A protein surface built mostly from loops poses a particular chemical problem when it mixes aromatic rings and methionines with amides and charges. A partner must cover the nonpolar groups while compensating any polar group that it cuts off from water. The site considered here belongs to a bacterial alpha/beta fold hydrolase, and its partner is a 67-residue minibinder. All structures and outcomes below are computed predictions, untested at the bench.

Target sequence: MPEHPVTFSAGNLRLEGMYLRARSPKPQPAVICHPHPAYGGTMDNNVVMAAAGALQETGHSTLRFNFRGVGGSEGQYGGGTGEIEDVQAAIGFVLDEEGDVPVVLVGYSFGAWVTAKMLEGDDSVAHVILIAPPTAMFDLSPLLNDGRERSRHIIVGERDQFCDRESLQQIYDRLPEPKSMRVIPRADHFFFMHEDSLIEAIKEAVADHSPL

Starting binder: MEEFQEAVDKAIKKAIKLYKNGKLSEEELAEVFYEAYKERQEARKKYYRRMRRRKDDDDDDDEFFRR

Co-folded model of the target and the binder:
């Protein structure tokens, strides 16, 4: 089934996305957050597309969407704060479509940072996948404020230029179970030429709770 | 090729340090990231073109004998 364009409201802003609804007796939609727009981030980014494909292959519905001020989405860059509302709206969209079901939330780079800040107030996300969290640039310690019951998975390239591995390890060690961290050999922050390994890491992260 | 990638990686790390010290703006750091992204994207295009061409040559030979 092909993805199709959708729009949804984040407060007064209309945001655009691409949605594929899986048919499953146990729906588990995934929402996928793109990297920083100033670095070329959109819902069509290679990592976002790889995550969508991986989750579709494991039976998840997927919504990839453009944050405020990106592509056809209204508004302007929110500095990481307004984007929290955008993630909440995207989750709201998939829950409106699929009912009160567990959500998989995937954030790549900037999207991982926004995800980390959003989780403290959220009751709907059952599984979190953080791809290339940029600990050399942003404070990812808000992950530690989140005490909700959910699985937490980190995927990072061995050569990620934007990751302070000591900081990431310190945060990971303090995260509650269940959790995992996968380091992809030779991959950098962009995962070019490593998208197959990234896809396998995403599938492993959801294997215990995949609809298929 | 590895020496070039190491130099780019060092430049990115220096830019991050300057940004954290207030000596580089967010816009200036974003430019460094965008250049790195463009370079990696071009390398990816070249890599997959070479991989596709090699597989086509191998598949043609194998498929002939399988028929």
């Amino acid at each position: 089934m092909p993805e199709h364009p959708v729009t949804f409201s984040a407060g007064n802003l209309r945001l655009e996305g691409m949605y594929l609804r899986a048919r499953s007796p146990k729906p588990q939609p995934a929402v996928i957050c793109h990297p920083h727009p100033a670095y070329g981030g959109t819902m069509d980014n290679n990592v976002v597309m790889a995550a969508a494909g991986a989750l579709q292959e494991t039976g998840h519905s997927t919504l990839r969407f453009n944050f405020r001020g990106v592509g056809g989405s209204e508004g302007q860059y929110g500095g990481g704060t307004g984007e929290i509302e955008d993630v909440q709206a995207a989750i709201g969209f998939v829950l409106d479509e699929e009912g009160d079901v567990p959500v998989v939330l995937v954030g790549y780079s900037f999207g991982a940072w926004v995800t980390a800040k959003m989780l403290e107030g959220d009751d709907s996300v059952a599984h979190v996948i953080l791809i290339a969290p940029p600990t050399a640039m942003f404070d990812l310690s808000p992950l530690l404020n989140d005490g909700r019951e959910r699985s937490r998975h980190i995927i990072v390239g061995e050569r990620d230029q934007f990751c302070d591995r000591e900081s990431l390890q310190q945060i990971y060690d303090r995260l509650p179970e269940p959790k995992s961290m996968r380091v992809i050999p030779r991959a950098d922050h962009f995962f070019f030429m490593h998208e197959d390994s990234l896809i396998e890491a995403i599938k492993e992260a959801v294997a215990d709770h995949s609809p298929l | 090729m590895e020496e070039f990638q190491e130099a780019v990686d060092k430049a990115i790390k220096k830019a991050i340090k300057l940004y954290k010290n207030g000596k580089l703006s967010e816009e200036e750091l974003a430019e460094v990231f965008y250049e790195a992204y463009k370079e990696r994207q071009e390398a990816r295009k070249k890599y997959y073109r070479r991989m596709r061409r090699r597989k086509d040559d191998d598949d043609d030979d194998d498929e002939f004998f399988r028929r």

The binder presents two helices to the target and ends in a highly charged tail. Each candidate is made from the incumbent, the best design so far, and compared with it.

The first candidate is D9→Y + L29→Y + Y37→H. In the starting binder, D9 hydrogen-bonds to target Q161, L29 rests on target M137, and Y37 lies against target F190 and F192. The variant is predicted to bind worse and is set aside. It has no reliable pose, so the responsible substitution cannot be identified.

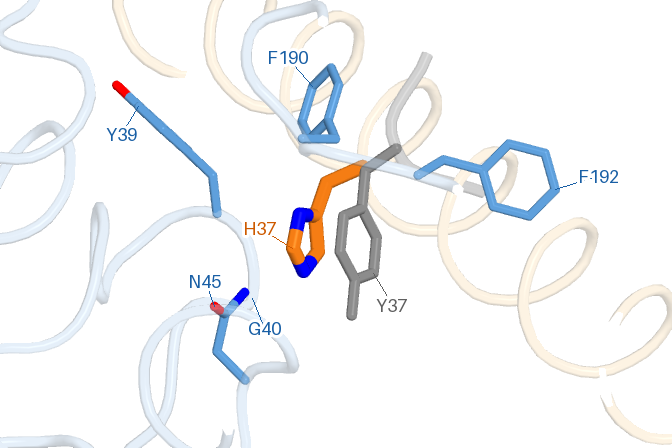
Y37→H near target Y39, F190 and F192, with the old side chain gray, the new one orange and target residues blue. Each close-up shows one of several predicted models, with close polar atoms joined by dashes; the text counts only contacts that most of the models share.

In K13→R + A30→L + R66→N, binder K13 grazes target Q161, A30 touches target A38 and Y39, and R66 has no lasting contact. The combination yields a binder predicted to grip more firmly, and it becomes the incumbent. L30 reaches target H36 and M137, while R13 and N66 have no steady partner. Leucine plausibly fills space that alanine leaves empty, though binder K20 also gains a salt bridge to target D164.

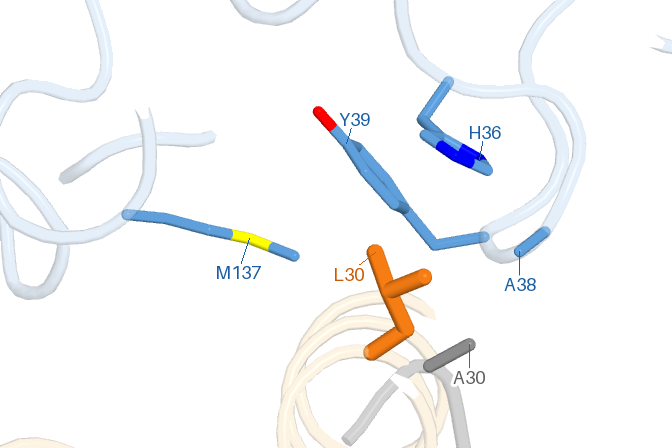
A30→L with target H36, A38, Y39 and M137.

Y19→M + E26→A + Y47→Q alters binder residues lying near target methionines: Y19 brushes A136 and M137, E26 leans on M137, and Y47 covers M193. Predicted binding drops sharply, and the incumbent stays. No dependable pose emerges; the smaller side chains may leave the methionines poorly covered.

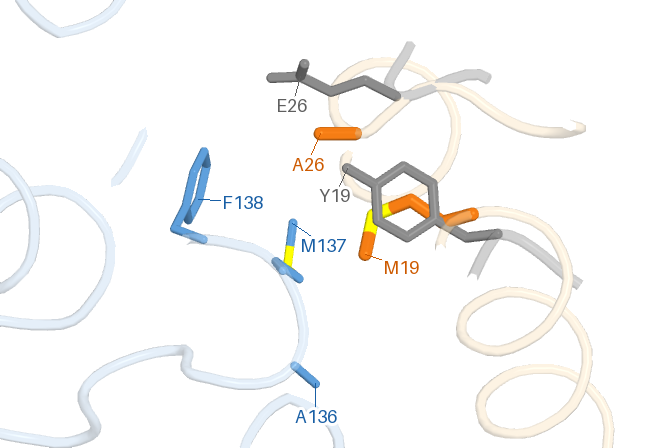
Y19→M + E26→A with target A136, M137 and F138.

D9→N + K20→M removes two binder charges. D9 hydrogen-bonds to target Q161, while K20 touches target A136 and pairs with D164. The variant probably binds worse, according to the prediction, and is dropped. N9 preserves the hydrogen bond, but M20 only skims A136 and cannot form a salt bridge, which may account for the loss.

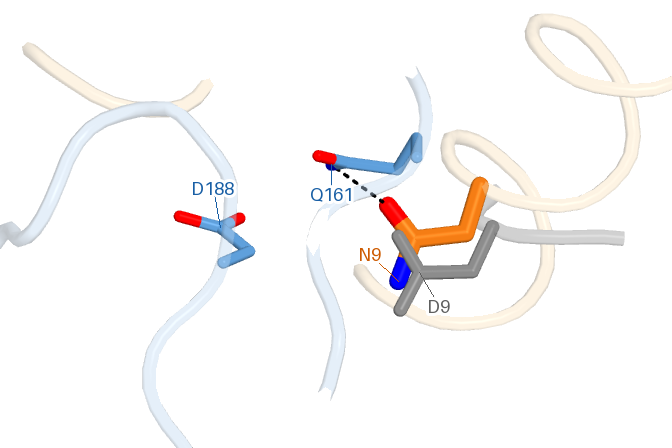
D9→N with target Q161 and D188.

The candidate S25→T + Y37→W changes binder S25, a loop residue with no regular contact, and Y37, now lying against target Y39, G40 and F190. The variant is predicted to bind about as well, so the incumbent is retained. W37 meets the same residues and T25 stays unengaged. The larger ring apparently finds nothing more to cover.

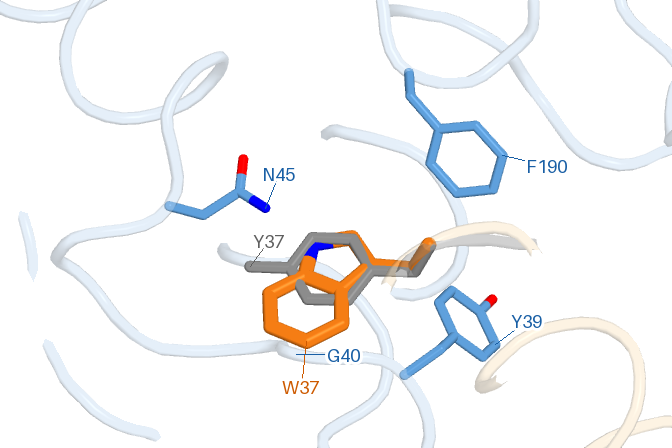
Y37→W with target Y39, G40, N45 and F190.

D9→E + K20→R + L30→Y enlarges the binder residues that meet target Q161, A136 and D164, and H36 and M137, respectively. This yields a binder expected to grip less firmly, and it is discarded. No pose is well defined. The charges are conserved, so altered reach or crowding is a possible cause.

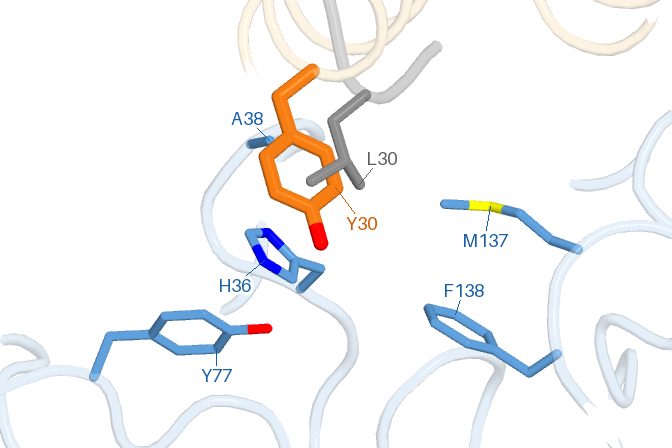
L30→Y with target H36, A38, M137 and F138.

With I12→L + R67→Y, the changes fall on binder I12, which sits on target Q161 and F162, and the terminal R67, which has no stable partner. Predicted binding rises, and both substitutions are carried forward. L12 extends to target F190, and binder R13 now hydrogen-bonds to the backbone of target R159, although some packing on target A136 and M137 is lost. Y67 remains free, so leucine's different branching is the likelier explanation.

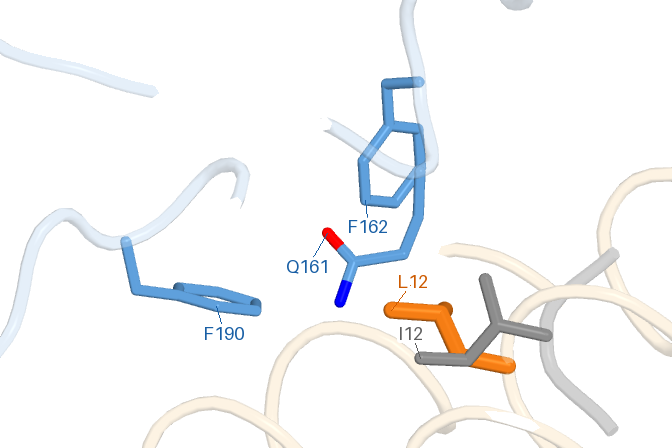
I12→L with target Q161, F162 and F190.

R13→D + A36→V + Y37→I replaces binder R13, with its backbone hydrogen bond and its contact with target Q161, along with A36 and Y37, both on target F190. The prediction is that this variant probably binds far worse; it is rejected. No trustworthy pose results. Aspartate cannot donate arginine's hydrogen bond, and valine and isoleucine favor helices less than alanine does, so several causes are possible.

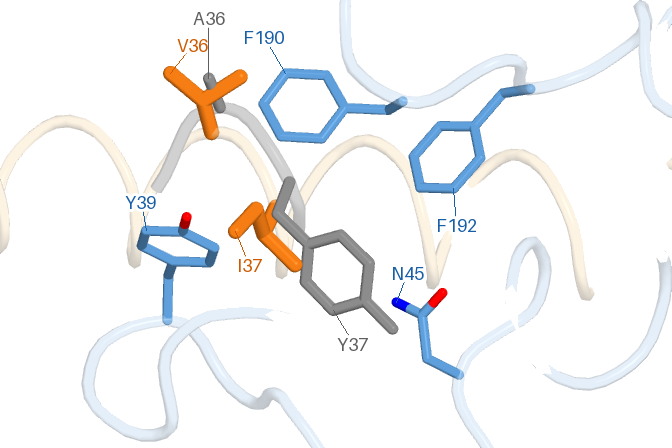
Y37→I + A36→V with target Y39, N45, F190 and F192.

In E31→I + F33→R + R44→L, binder E31 touches target Y39, F33 nestles among target F162, H189 and F190, and R44 lies along target F192. The variant is predicted to bind far worse, leaving the incumbent in place. Its position on the target is unresolved. Burying a charge among the rings at binder position 33 could be costly, but that substitution is not tested alone.

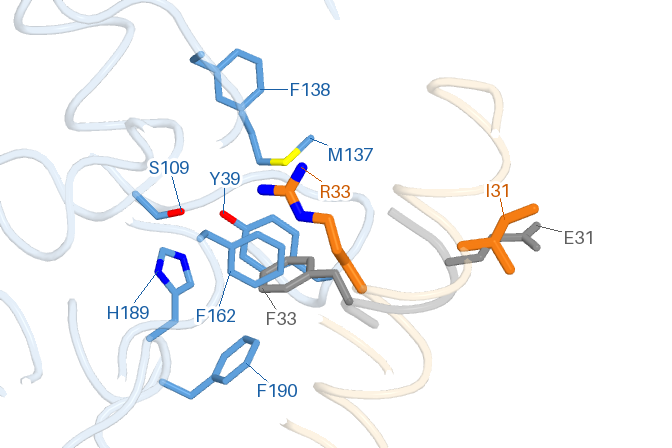
F33→R + E31→I with target Y39, F162, H189 and F190.

Y37→R + R40→L changes neighboring turns of the binder's second helix. Y37 contacts target F190, while R40 covers target F190 and F192 and pairs with D188. The result is a binder predicted to grip more firmly, which takes over as incumbent. R37 hydrogen-bonds to target N46 and lies across both phenylalanines, and L40 keeps them covered without the salt bridge. Arginine may suit position 37 because its nonpolar stem can pack while its tip reaches a polar partner.

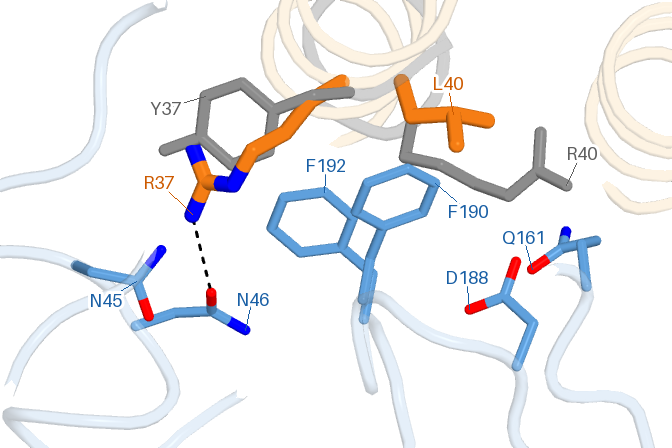
Y37→R + R40→L with target N46, D188, F190 and F192.

D57→E + E63→P concerns the binder's tail, where neither residue holds the target steadily. Predicted binding stays level, and the pair is not adopted. The new residues are equally unengaged. Binder F64 and Y67 pick up contacts with target E195 and N46, respectively, without evident benefit.

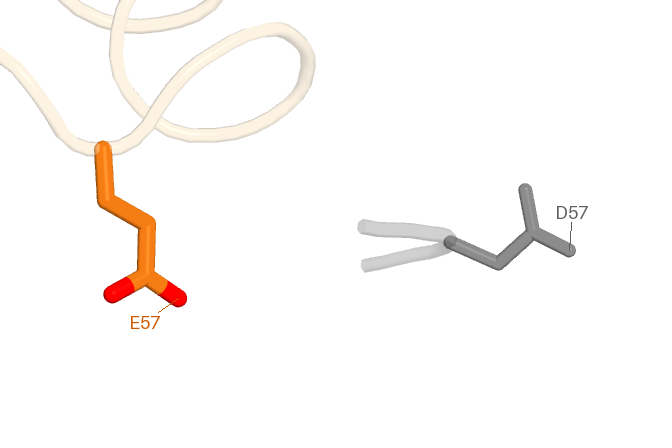
D57→E, with the old binder laid onto the new pose and no target residue close enough to draw.

R13→W + Y19→R + L29→Q replaces binder R13, still bonded to the backbone of target R159, together with Y19 on target M137 and L29 on target M137 and F162. This variant probably binds far worse, by the prediction, and goes no further. It settles into no reliable pose. Polar groups at binder positions 19 and 29 may be poor companions for that nonpolar patch.

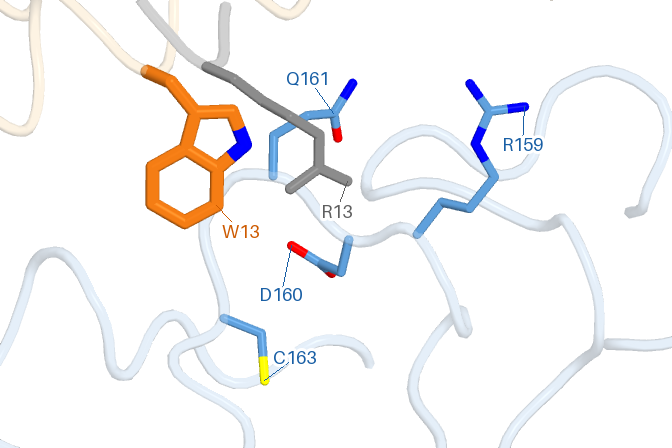
R13→W with target R159, D160 and Q161.

Y19→F + R37→K makes two chemically conservative changes. Binder Y19 rests on target M137, and R37 joins target N46, F190 and F192. The variant is predicted to bind far worse and is not kept. F19 only grazes target A136 and M137, while K37 lies on target Y39 and F190, losing N46 and F192. Positive charge alone seems insufficient at position 37, although the weakened contact at position 19 may share the blame.

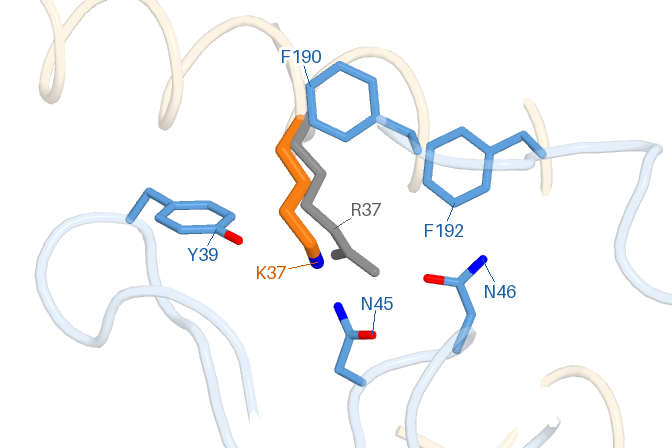
R37→K with target Y39, N46, F190 and F192.

In I16→V + E63→P + F64→Y, binder I16 contacts target Q161 and F162, and the two tail residues have no persistent partner. These substitutions yield a binder expected to grip more firmly, and all three enter the incumbent. V16 makes only glancing contact with target A136 and Q161, and the new tail residues remain free. The contacts do not explain the gain.

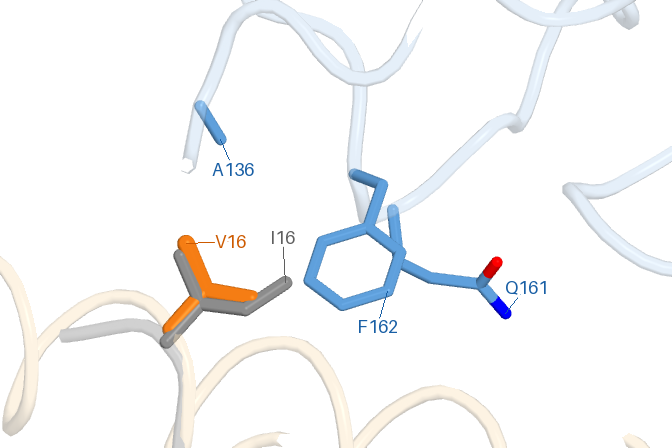
I16→V with target A136, Q161 and F162.

E26→T + L30→F + F33→Y acts on the binder's second helix. E26 touches target M137; L30 meets target H36, Y39, M137 and F162; and F33 meets target Q161, F162 and F190. Predicted binding falls steeply, and the incumbent stands. T26 loses hold of the target, F30 trades target F162 for F138, and Y33 trades target Q161 for H189. Binder Y19 also leaves target M137. The bulkier rings may fit poorly despite their contacts.

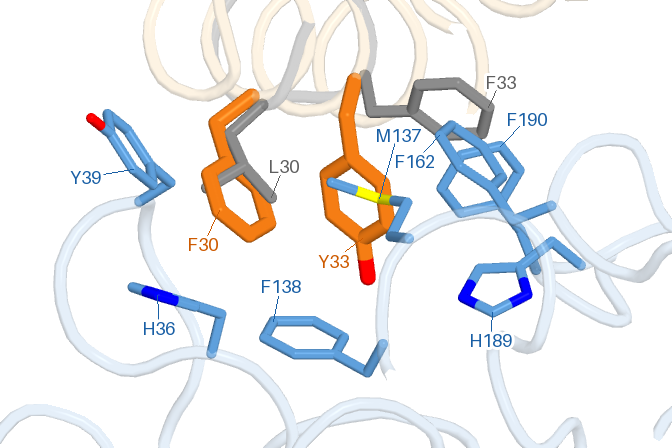
F33→Y + L30→F with target Y39, M137, F138, F162 and H189.

R13→E + R44→K + Y47→N involves both ends of the interface. Binder R13 bonds to the backbone of target R159, despite their like charges; R44 covers target F192 and pairs with E195; and Y47 covers target M193. The modelled variant probably binds worse and is passed over. E13 and N47 make no lasting contact, and K44 touches target F192 and M193 but lacks the salt bridge. Binder Y48 also loses M193. Any of these losses could contribute.

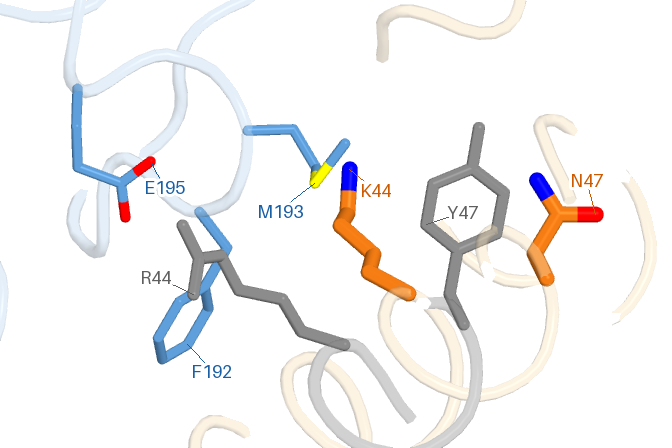
R44→K + Y47→N with target F192, M193 and E195.

For E26→L + F33→Q + E42→A, the starting points are binder E26 on target M137, F33 on target Q161, F162 and F190, and E42 with no steady contact. The variant is predicted to bind better and becomes the incumbent. L26 spans target M137 and F138, a natural setting for leucine. Q33 stays against target F162 and F190 and hydrogen-bonds to H189, while binder L12 and V16 regain F162. A compact, neutral amide may suit this mix of rings, though the credit cannot be divided.

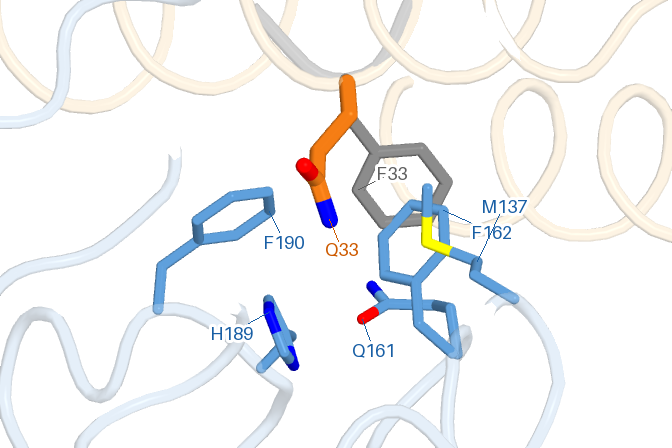
F33→Q with target F162, H189 and F190.

R13→K + E27→P + E31→M changes binder R13, which engages target R159 and Q161, and E27 and E31, which only brush target Y39. It yields a binder predicted to grip far less firmly, and it is rejected. No convincing pose is found. Proline may disturb the second helix, and lysine may not reproduce arginine's backbone hydrogen bond.

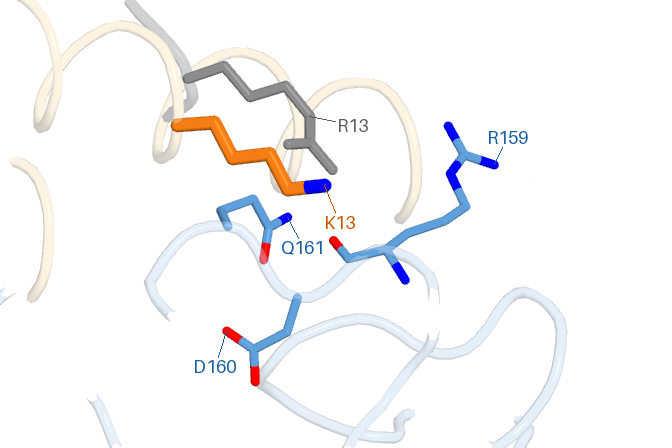
R13→K with target R159, D160 and Q161, the variant laid onto the earlier design's pose.

The best design overall is therefore the incumbent that gained E26→L + F33→Q + E42→A. It is predicted to bind far better than the starting binder, with a well-defined interface.

Final binder: MEEFQEAVDKALRKAVKLYKNGKLSLEELLEVQYEARKELQAARKKYYRRMRRRKDDDDDDDPYFNY

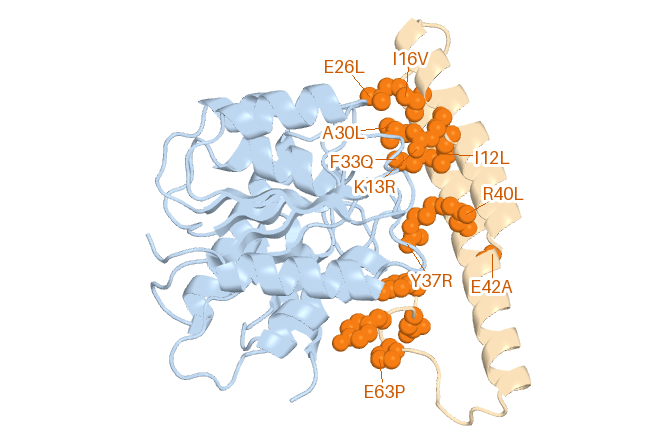
The final complex, with the target pale blue, the binder pale orange and side chains that differ from the start as orange spheres.

For this target, the predictions favor aliphatic side chains against the exposed rings and methionine: leucines at binder positions 26, 29 and 30 around target M137, L12 and V16 against target F162, and L40 over target F190 and F192. Binder tyrosines cover the edges, Y34 on target Y39 and G40, and Y47 and Y48 on target M193.

The favored polar residues each have a partner. Binder Q33 bonds to target H189, R37 to target N46, R44 to target E195, R13 to the backbone of target R159, and D9 to target R159 and Q161. Most of them also pack against the target.

The predictions disfavor candidates that exchange those arginines for lysine, put rings at binder position 30, put arginine or tyrosine at 33, replace D9, Y19, L29 or Y47, or introduce proline into the second helix. Because the substitutions come in groups, these cautions apply to combinations more securely than to any single residue.